Biochemist: The target is an intracellular proteinase inhibitor BsuPI domain-containing protein from Bacillaceae.

Target sequence: MKKTLLFLCIILLSACTNKTDEGKEVTAPMEKTNQVLLKASAEGSADQAVLKLIIQNDTDIKKTFSFQTGQTYELTVLDSEGKEMYKYSKGKMFTQALREIALEPGEKKVYQEVWGYDKKVSPGEYKVIAVFLGKEKGGETLTAKGTLEIPES

Starting nanobody, numbered sequentially along its chain: QVQLVESGGGLVQAGGSLKVSCAASGRDFDIYQMAWFRQAPGKEREFVSGILVSGSTEYADSVKGRFTISRDNTKNTVSLQMDSLKPEDTAVYYCAALVVGLGRVSNAGVIQYWGQGTQVTVSS

Predicted starting complex, target first:
């Protein structure tokens, strides 16, 4: 019988390794927020990035958002120096039509865009800024910041 | 999401200097373009100066060379150093914020957040 399991037992003593102690669990009890949540996420590859805007009505009441144009959201990517690398609306035209989008209680909508790099993009960490352009009555636009990691090619 | 509070206004003689500051509260100051606008009695609110997320700056022609905008992302502040002040610089000065990507910060019509304003008075 090999004694390598005794060394693993020392590592697996949860009191010694304390992997269960990660502080992330301590903050998790606030999952129900009773507000509308906006999140930005992204997944980068060598030749493109997939950008997502996620909006969720985490309240018990229907939420209605008013828009002044056909543009529902904006997605912007910045490099570490604040240079604009991507903007969803760039080169697009939108109608100036009033419209509404409603979210039922608990409803989530996901909007997705693909940024194909047509110029050389350095690997590294980028900022992703999402704005949902709809407003509740008397409210403001929702904004979220996310990160994009572009791998080495 | 952002609240803006100006300070540093006051009375100053022509030819003098004054610095106004804007403290921003809320999340993610580093993704906002920041600007100063001003409004004199009987006039429309006008753009004075802006500073982008990149640190690039813009000035109205009437203040170029006399005013300097700066930002400090660690303190969440934007400041306007005003030198060689003239009586026509007398106005309420407003701090303004616009998230990157939603237009030019020099366009008052797209500004998301305004401060309450601080009075600057330049006596002759």
């Amino acid at each position: 019988m090999k004694k390598t399991l005794l060394f693993l037992c020392i590592i697996l003593l949860s009191a010694c390794t304390n992997k269960t102690d990660e502080g992330k669990e301590v903050t998790a009890p606030m999952e129900k927020t009773n507000q509308v949540l906006l999140k930005a996420s992204a997944e980068g590859s060598a030749d493109q990035a997939v950008l997502k805007l996620i909006i969720q009505n985490d309240t018990d009441i229907k939420k209605t958002f008013s828009f002044q144009t056909g543009q529902t959201y904006e997605l912007t990517v910045l490099d570490s120096e604040g240079k604009e690398m991507y903007k969803y609306s760039k080169g697009k035209m939108f109608t100036q039509a009033l419209r509404e989008i409603a979210l039922e209680p608990g409803e989530k909508k996901v909007y997705q865009e693909v940024w194909g790099y047509d110029k050389k993009v350095s690997p590294g960490e980028y900022k992703v800024i999402a704005v949902f352009l709809g407003k509740e009555k008397g409210g403001e636009t929702l904004t979220a910041k996310g990160t994009l990691e572009i791998p080495e090619s | 999401q952002v609240q803006l509070v100006e300070s540093g206004g006051g009375l100053v003689q022509a030819g003098g200097s004054l610095k106004v500051s804007c403290a921003a509260s809320g999340r993610d100051f580093d993704i906002y373009q920041m600007a100063w606008f001003r409004q004199a009695p009987g006039k429309e609110r006008e753009f004075v100066s802006g500073i982008l997320v990149s640190g690039s700056t813009e000035y109205a022609d009437s203040v170029k060379g006399r005013f300097t905008i700066s930002r400090d992302n660690t303190k969440n502040t934007v400041s306007l150093q005003m030198d060689s002040l003239k009586p026509e610089d007398t106005a309420v000065y407003y701090c303004a914020a616009l998230v990157v990507g939603l237009g030019r910060v020099s366009n008052a019509g797209v500004i998301q957040y305004w401060g309450q304003g601080t009075q600057v008075t330049v006596s002759s």

Structural biologist: The structures and outcomes we discuss are all computed predictions, plausible but untested by experiment.

Biochemist: Round one is I31F+V100Y. The binder's I31, in CDR1, rests on target I129, and its V100, in CDR3, on target L78 and I129. Does the pair damage the interface?

Structural biologist: Yes, binding likely suffers badly, and no reliable pose emerges. The aromatic rings may be too bulky for this hydrophobic patch on the target's strands, though neither change can be blamed alone.

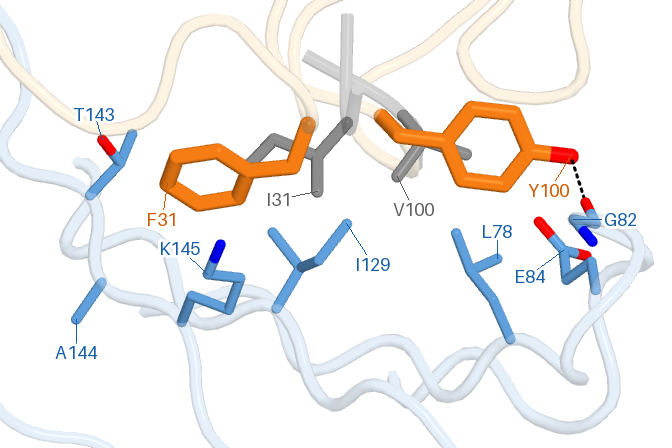
I31F+V100Y near target L78, I129 and K145, with old side chains gray, new ones orange and target residues blue. These views use one predicted model apiece and draw its polar contacts as dashes; the description keeps to bonds found in a majority of the models.

Biochemist: What's the binding verdict on D28W+I31D?

Structural biologist: In CDR1, D28 starts out packed against target K145 and salt-bridged to it, while I31 touches target I129. The prediction is unfavorable: weaker binding. W28 lies against target A144 and K145. D31 forms salt bridges to target K127 and K145, but the binder's D30 loses its own to both, so the new acid seems merely to take over its neighbor's role.

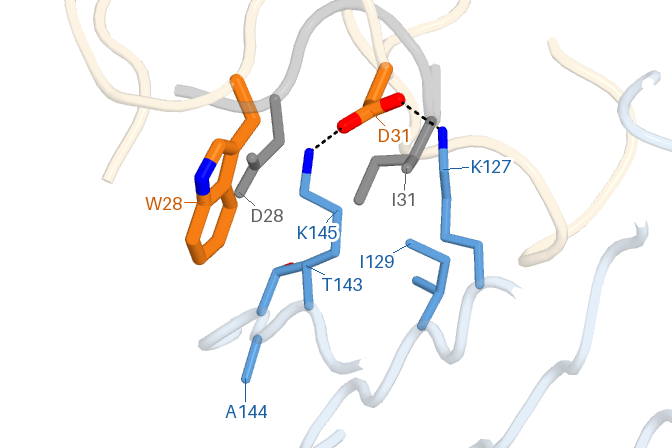
D28W+I31D with target K127, I129, A144 and K145.

Biochemist: Would I regret ordering D28I, which replaces that same partner of target K145?

Structural biologist: Probably; predicted binding gets much worse, and the binder's placement becomes uncertain. Isoleucine cannot form a salt bridge, which suggests that negative charge matters near this lysine.

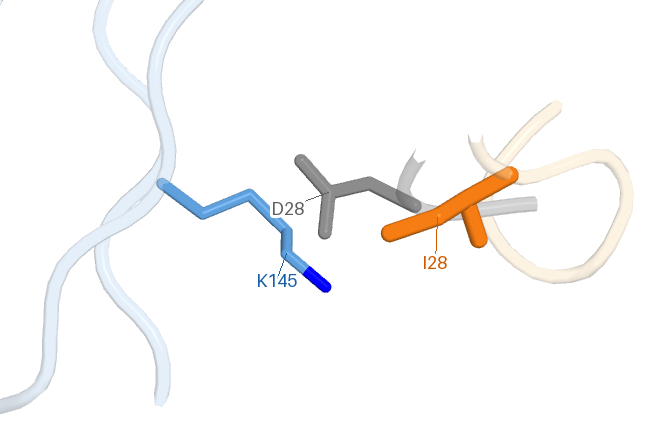
D28I beside target K145.

Biochemist: S54, in CDR2, grazes target E81 and G82, and G101, in CDR3, hydrogen-bonds through its backbone to target K87. Might S54R+G101Q bind more poorly?

Structural biologist: Yes, poorer binding is expected, with no trustworthy pose to explain it. Arginine may be unwelcome near the target's lysines, or CDR3 may need glycine's flexibility.

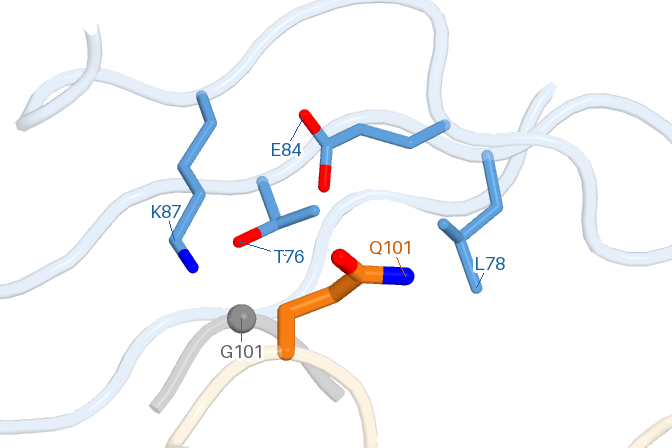
G101Q among target T76, L78, E84 and K87.

Biochemist: Does D30E+G101D make a weaker binder? D30 pairs with target K127 and K145, and G101 has that backbone bond to target K87.

Structural biologist: Yes, a far weaker one in the prediction, without a dependable pose. Glutamate keeps the charge but may overshoot the lysines, and losing glycine could strain the loop. The two effects can't be separated.

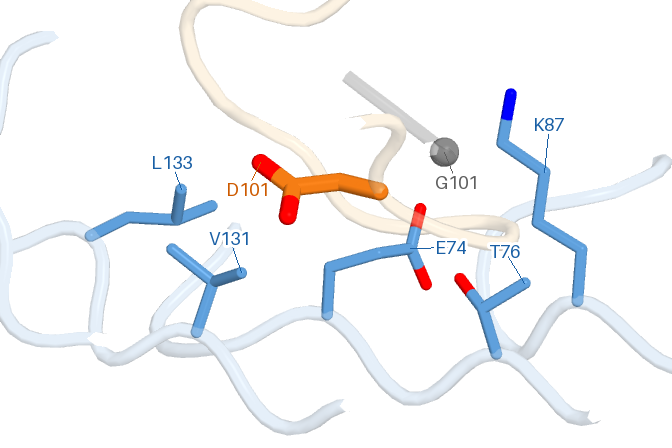
G101D with target E74, T76 and K87.

Biochemist: Can you tell me whether I31L, at the contact with target I129, damages the interface?

Structural biologist: Yes, binding likely suffers greatly, and the binder finds no convincing position. Leucine is the same size and similarly hydrophobic, so I infer that isoleucine's branching matters here.

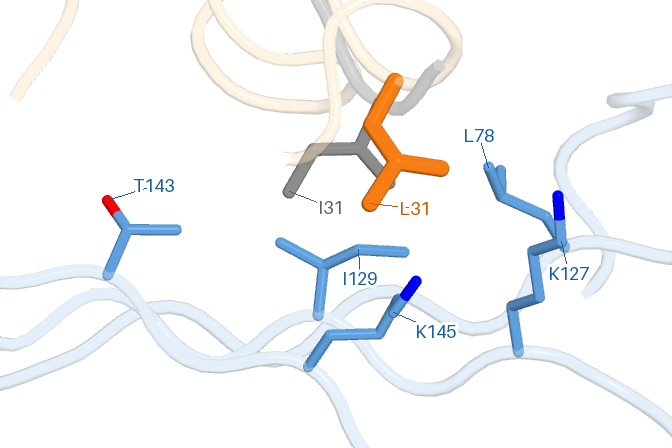
I31L near target K127, I129 and K145.

Biochemist: What's the verdict on S54Y+V100A?

Structural biologist: S54 only brushes target E81 and G82, while V100 sits on target L78 and I129. The verdict is favorable: stronger predicted binding, making this the working design. Y54 lies along the target's S80, E81 and G82, and hydrogen-bonds to its S80 backbone and K127. A100 hardly reaches the target, and the binder's Q1 loses its hydrogen bonds to target E140 and T143. Either the new CDR2 contacts or the smaller CDR3 side chain could be helping.

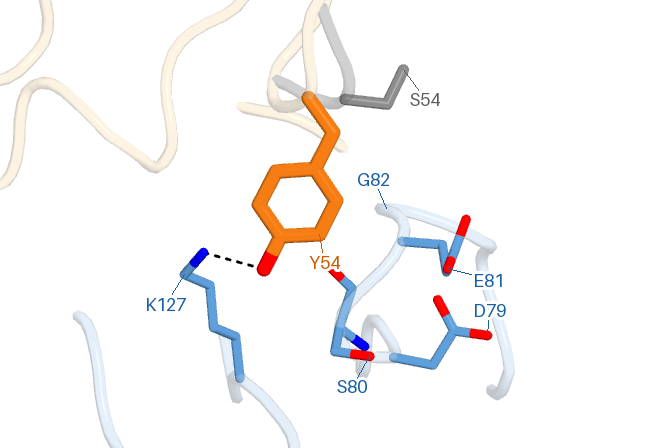
S54Y with target S80, E81, G82 and K127.

Biochemist: In that design's CDR3, V99 rests on target T143, and A100 skims target T76, L78 and I129. Is V99Y+A100F an order I'd regret?

Structural biologist: Probably; modelled binding falls sharply, leaving no credible pose. As in round one, aromatic bulk may keep CDR3 from settling against the strands.

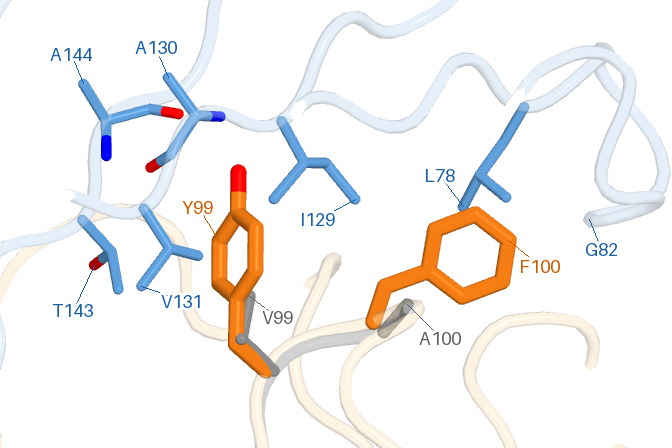
V99Y+A100F near target L78, I129, V131 and T143.

Biochemist: Further along CDR3, L102 contacts target E74 and V131, and Y113 leans on target E140. Might L102K+Y113W bind more poorly?

Structural biologist: Yes, much poorer binding is expected, and the arrangement is unresolved. Lysine could in principle pair with target E74, but may sacrifice hydrophobic contact with target V131. The larger tryptophan could also be responsible.

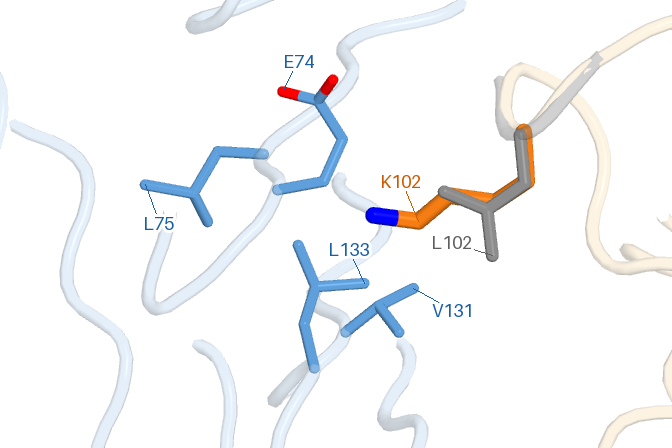
L102K beside target E74, V131 and L133.

Biochemist: I wonder whether Y32W+Y54L makes a weaker binder.

Structural biologist: Y32, in CDR1, hydrogen-bonds to target T143, while Y54 covers target S80 through G82 and bonds to target S80 and K127. With both replaced, yes, it is predicted to be weaker. W32 has no lasting contact, and L54 touches target E81, G82 and K83 without hydrogen bonds. Losing polar contacts at either site could account for it.

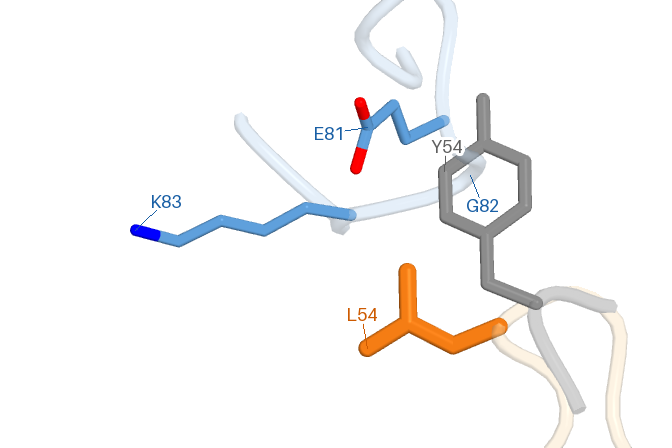
Y54L with target E81, G82 and K83.

Biochemist: A100 makes only glancing contact with target T76, L78 and I129. Does the reversion A100V harm the interface?

Structural biologist: Yes, binding likely suffers, even though valine again meets target L78 and I129 and the binder's Q1 recovers its hydrogen bonds. The contacts don't explain this, but it isolates one change from round seven: with Y54 present, alanine is favored over valine.

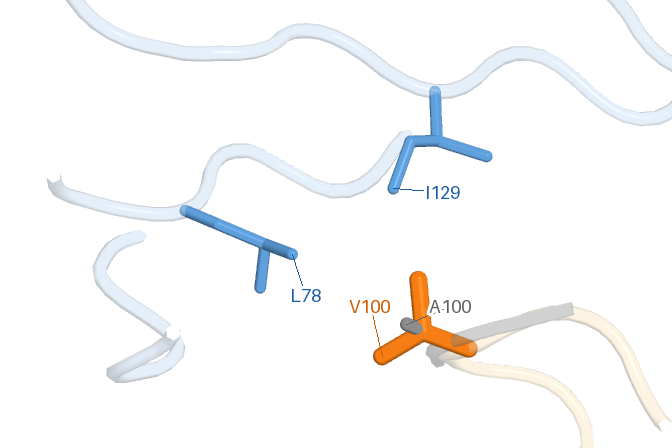
A100V beside target L78 and I129.

Biochemist: And the verdict on V99L, where the valine lies against target T143?

Structural biologist: Unfavorable: far weaker computed binding, with no well-defined pose. Leucine is longer and branches further out, so this position may have little spare room.

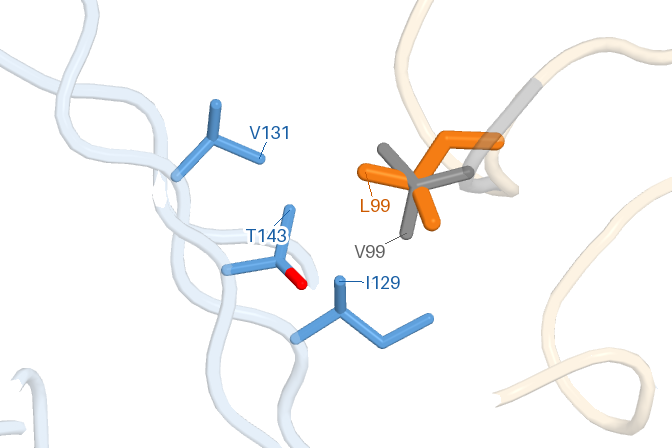
V99L near target I129, V131 and T143.

Biochemist: Would I regret D30Y+V53I? D30 has its salt bridges to target K127 and K145, and V53, in CDR2, just reaches target K127.

Structural biologist: Probably; binding is predicted to be much worse, and the binder can't be placed reliably. Removing an acid from between two lysines is the likelier cause, though the added bulk at 53 may contribute.

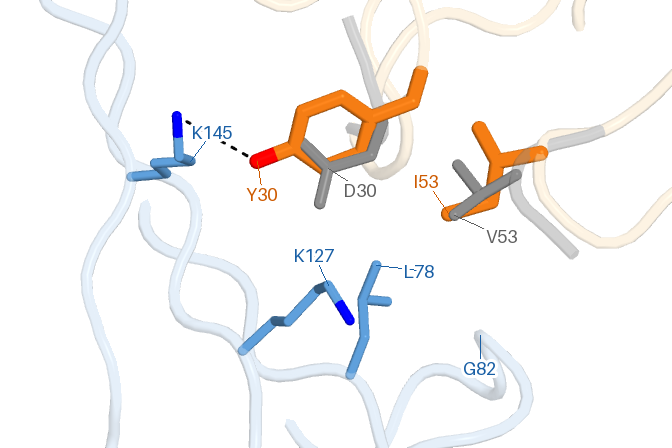
D30Y+V53I with target L78, G82, K127 and K145.

Biochemist: The binder's Y113 rests against target E140. Might Y113T bind more poorly?

Structural biologist: Yes, poorer binding is expected. Threonine scarcely touches that glutamate, presumably because it lacks the ring's reach and surface.

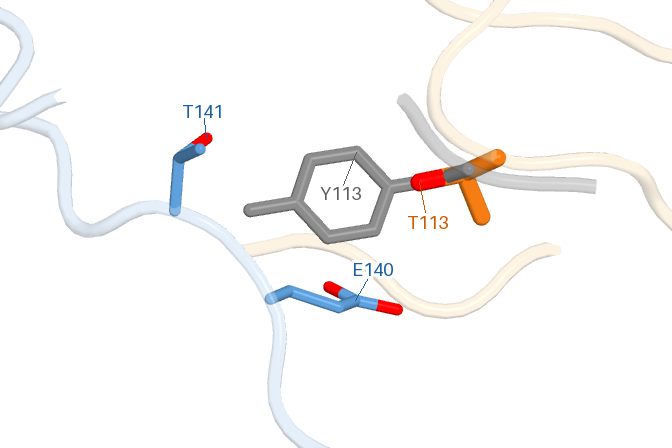
Y113T beside target E140 and T141.

Biochemist: Does Y54D weaken the binder? The tyrosine spans target S80, E81 and G82, with hydrogen bonds to the target's S80 backbone and K127.

Structural biologist: No, predicted binding is much stronger, in fact, and this becomes the working design. D54 keeps only the contact with target G82, while the binder's V99 now meets target I129 and its A100 meets target L78. A smaller residue may let CDR3 seat better. The charge might also suit nearby target K127, which would fit the poorer showing of the leucine and arginine variants. But no salt bridge appears, so the contacts don't fully explain the gain.

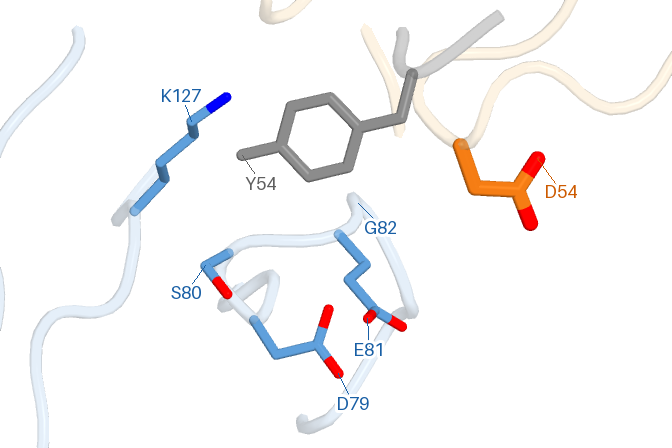
Y54D among target S80, E81, G82 and K127.

Biochemist: The binder's I31 now touches target I129 and K145, and its Y113 still touches target E140. Does I31T+Y113D damage the interface?

Structural biologist: Yes, binding likely suffers severely, and no clear pose remains. Threonine offers less hydrophobic surface, and aspartate may repel target E140; either could be the cause.

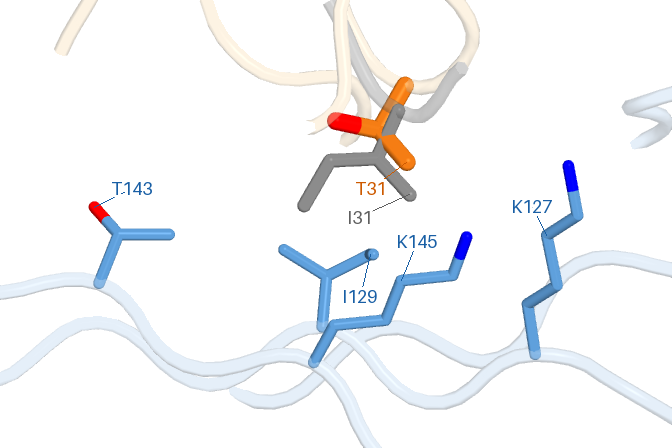
I31T near target K127, I129 and K145.

Biochemist: What's the binding verdict on L52G+V53T?

Structural biologist: In CDR2, L52 has no consistent target contact, and V53 sits against target L78. The prediction is favorable: stronger binding, so both changes join the working design. T53 keeps that contact, touches target G82 and hydrogen-bonds to its backbone, while G52 still makes no stable contact. The binder's D30 gains packing against target K127, but its V99 and Y113 lose theirs against target I129 and E140, respectively. Threonine plausibly helps by adding a hydroxyl to a valine-like shape, though glycine may also let the loop adjust.

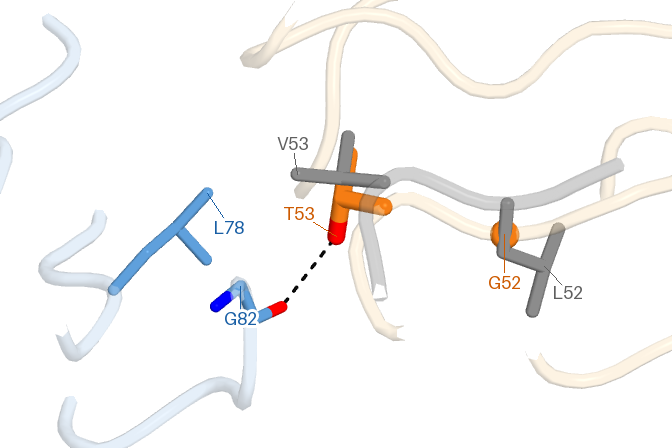
L52G+V53T with target L78 and G82.

Biochemist: Which design comes out best overall?

Structural biologist: That one, carrying L52G+V53T+S54D+V100A relative to the start. Its predicted binding is far better, and its interface is modelled with confidence.

Final sequence: QVQLVESGGGLVQAGGSLKVSCAASGRDFDIYQMAWFRQAPGKEREFVSGIGTDGSTEYADSVKGRFTISRDNTKNTVSLQMDSLKPEDTAVYYCAALVAGLGRVSNAGVIQYWGQGTQVTVSS

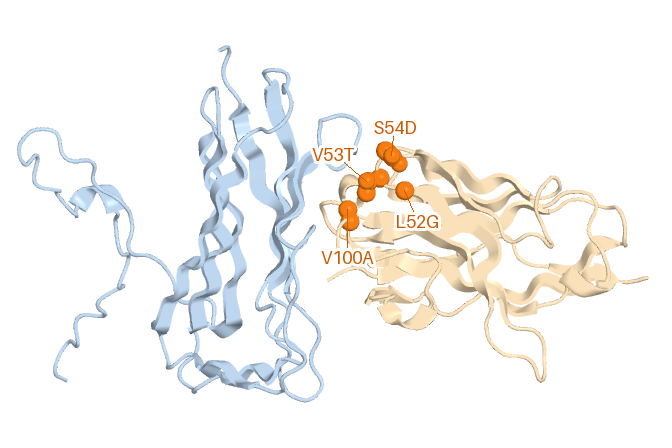
The whole final complex, with the target pale blue, the binder pale orange and side chains that differ from the start as orange spheres.

Biochemist: So what does this target want from a binder?

Structural biologist: The predictions favor acids facing its lysines and compact side chains over its hydrophobic strands. In CDR1, that means D30 bridging target K127 and K145, D28 against target K145, and isoleucine at 31 on target I129. In CDR2, they favor aspartate over tyrosine at 54, and threonine at 53 against target L78 and G82, although that threonine is only seen together with glycine at 52.

In CDR3, the favored design has a small alanine at 100 on target L78 and hydrophobic L102 on target E74 and V131. The binder's Q112 and framework Q1 supply hydrogen bonds to target T141 and the target's T143 backbone, respectively, but neither is ever varied.

The predictions argue against enlarging binder positions 99 or 100, removing the CDR1 acids, or assuming that leucine can stand in for isoleucine at 31. Shrinking the binder's Y113 is also disfavored where it touches target E140, and replacing its G101 looks risky, though that evidence comes only from paired changes.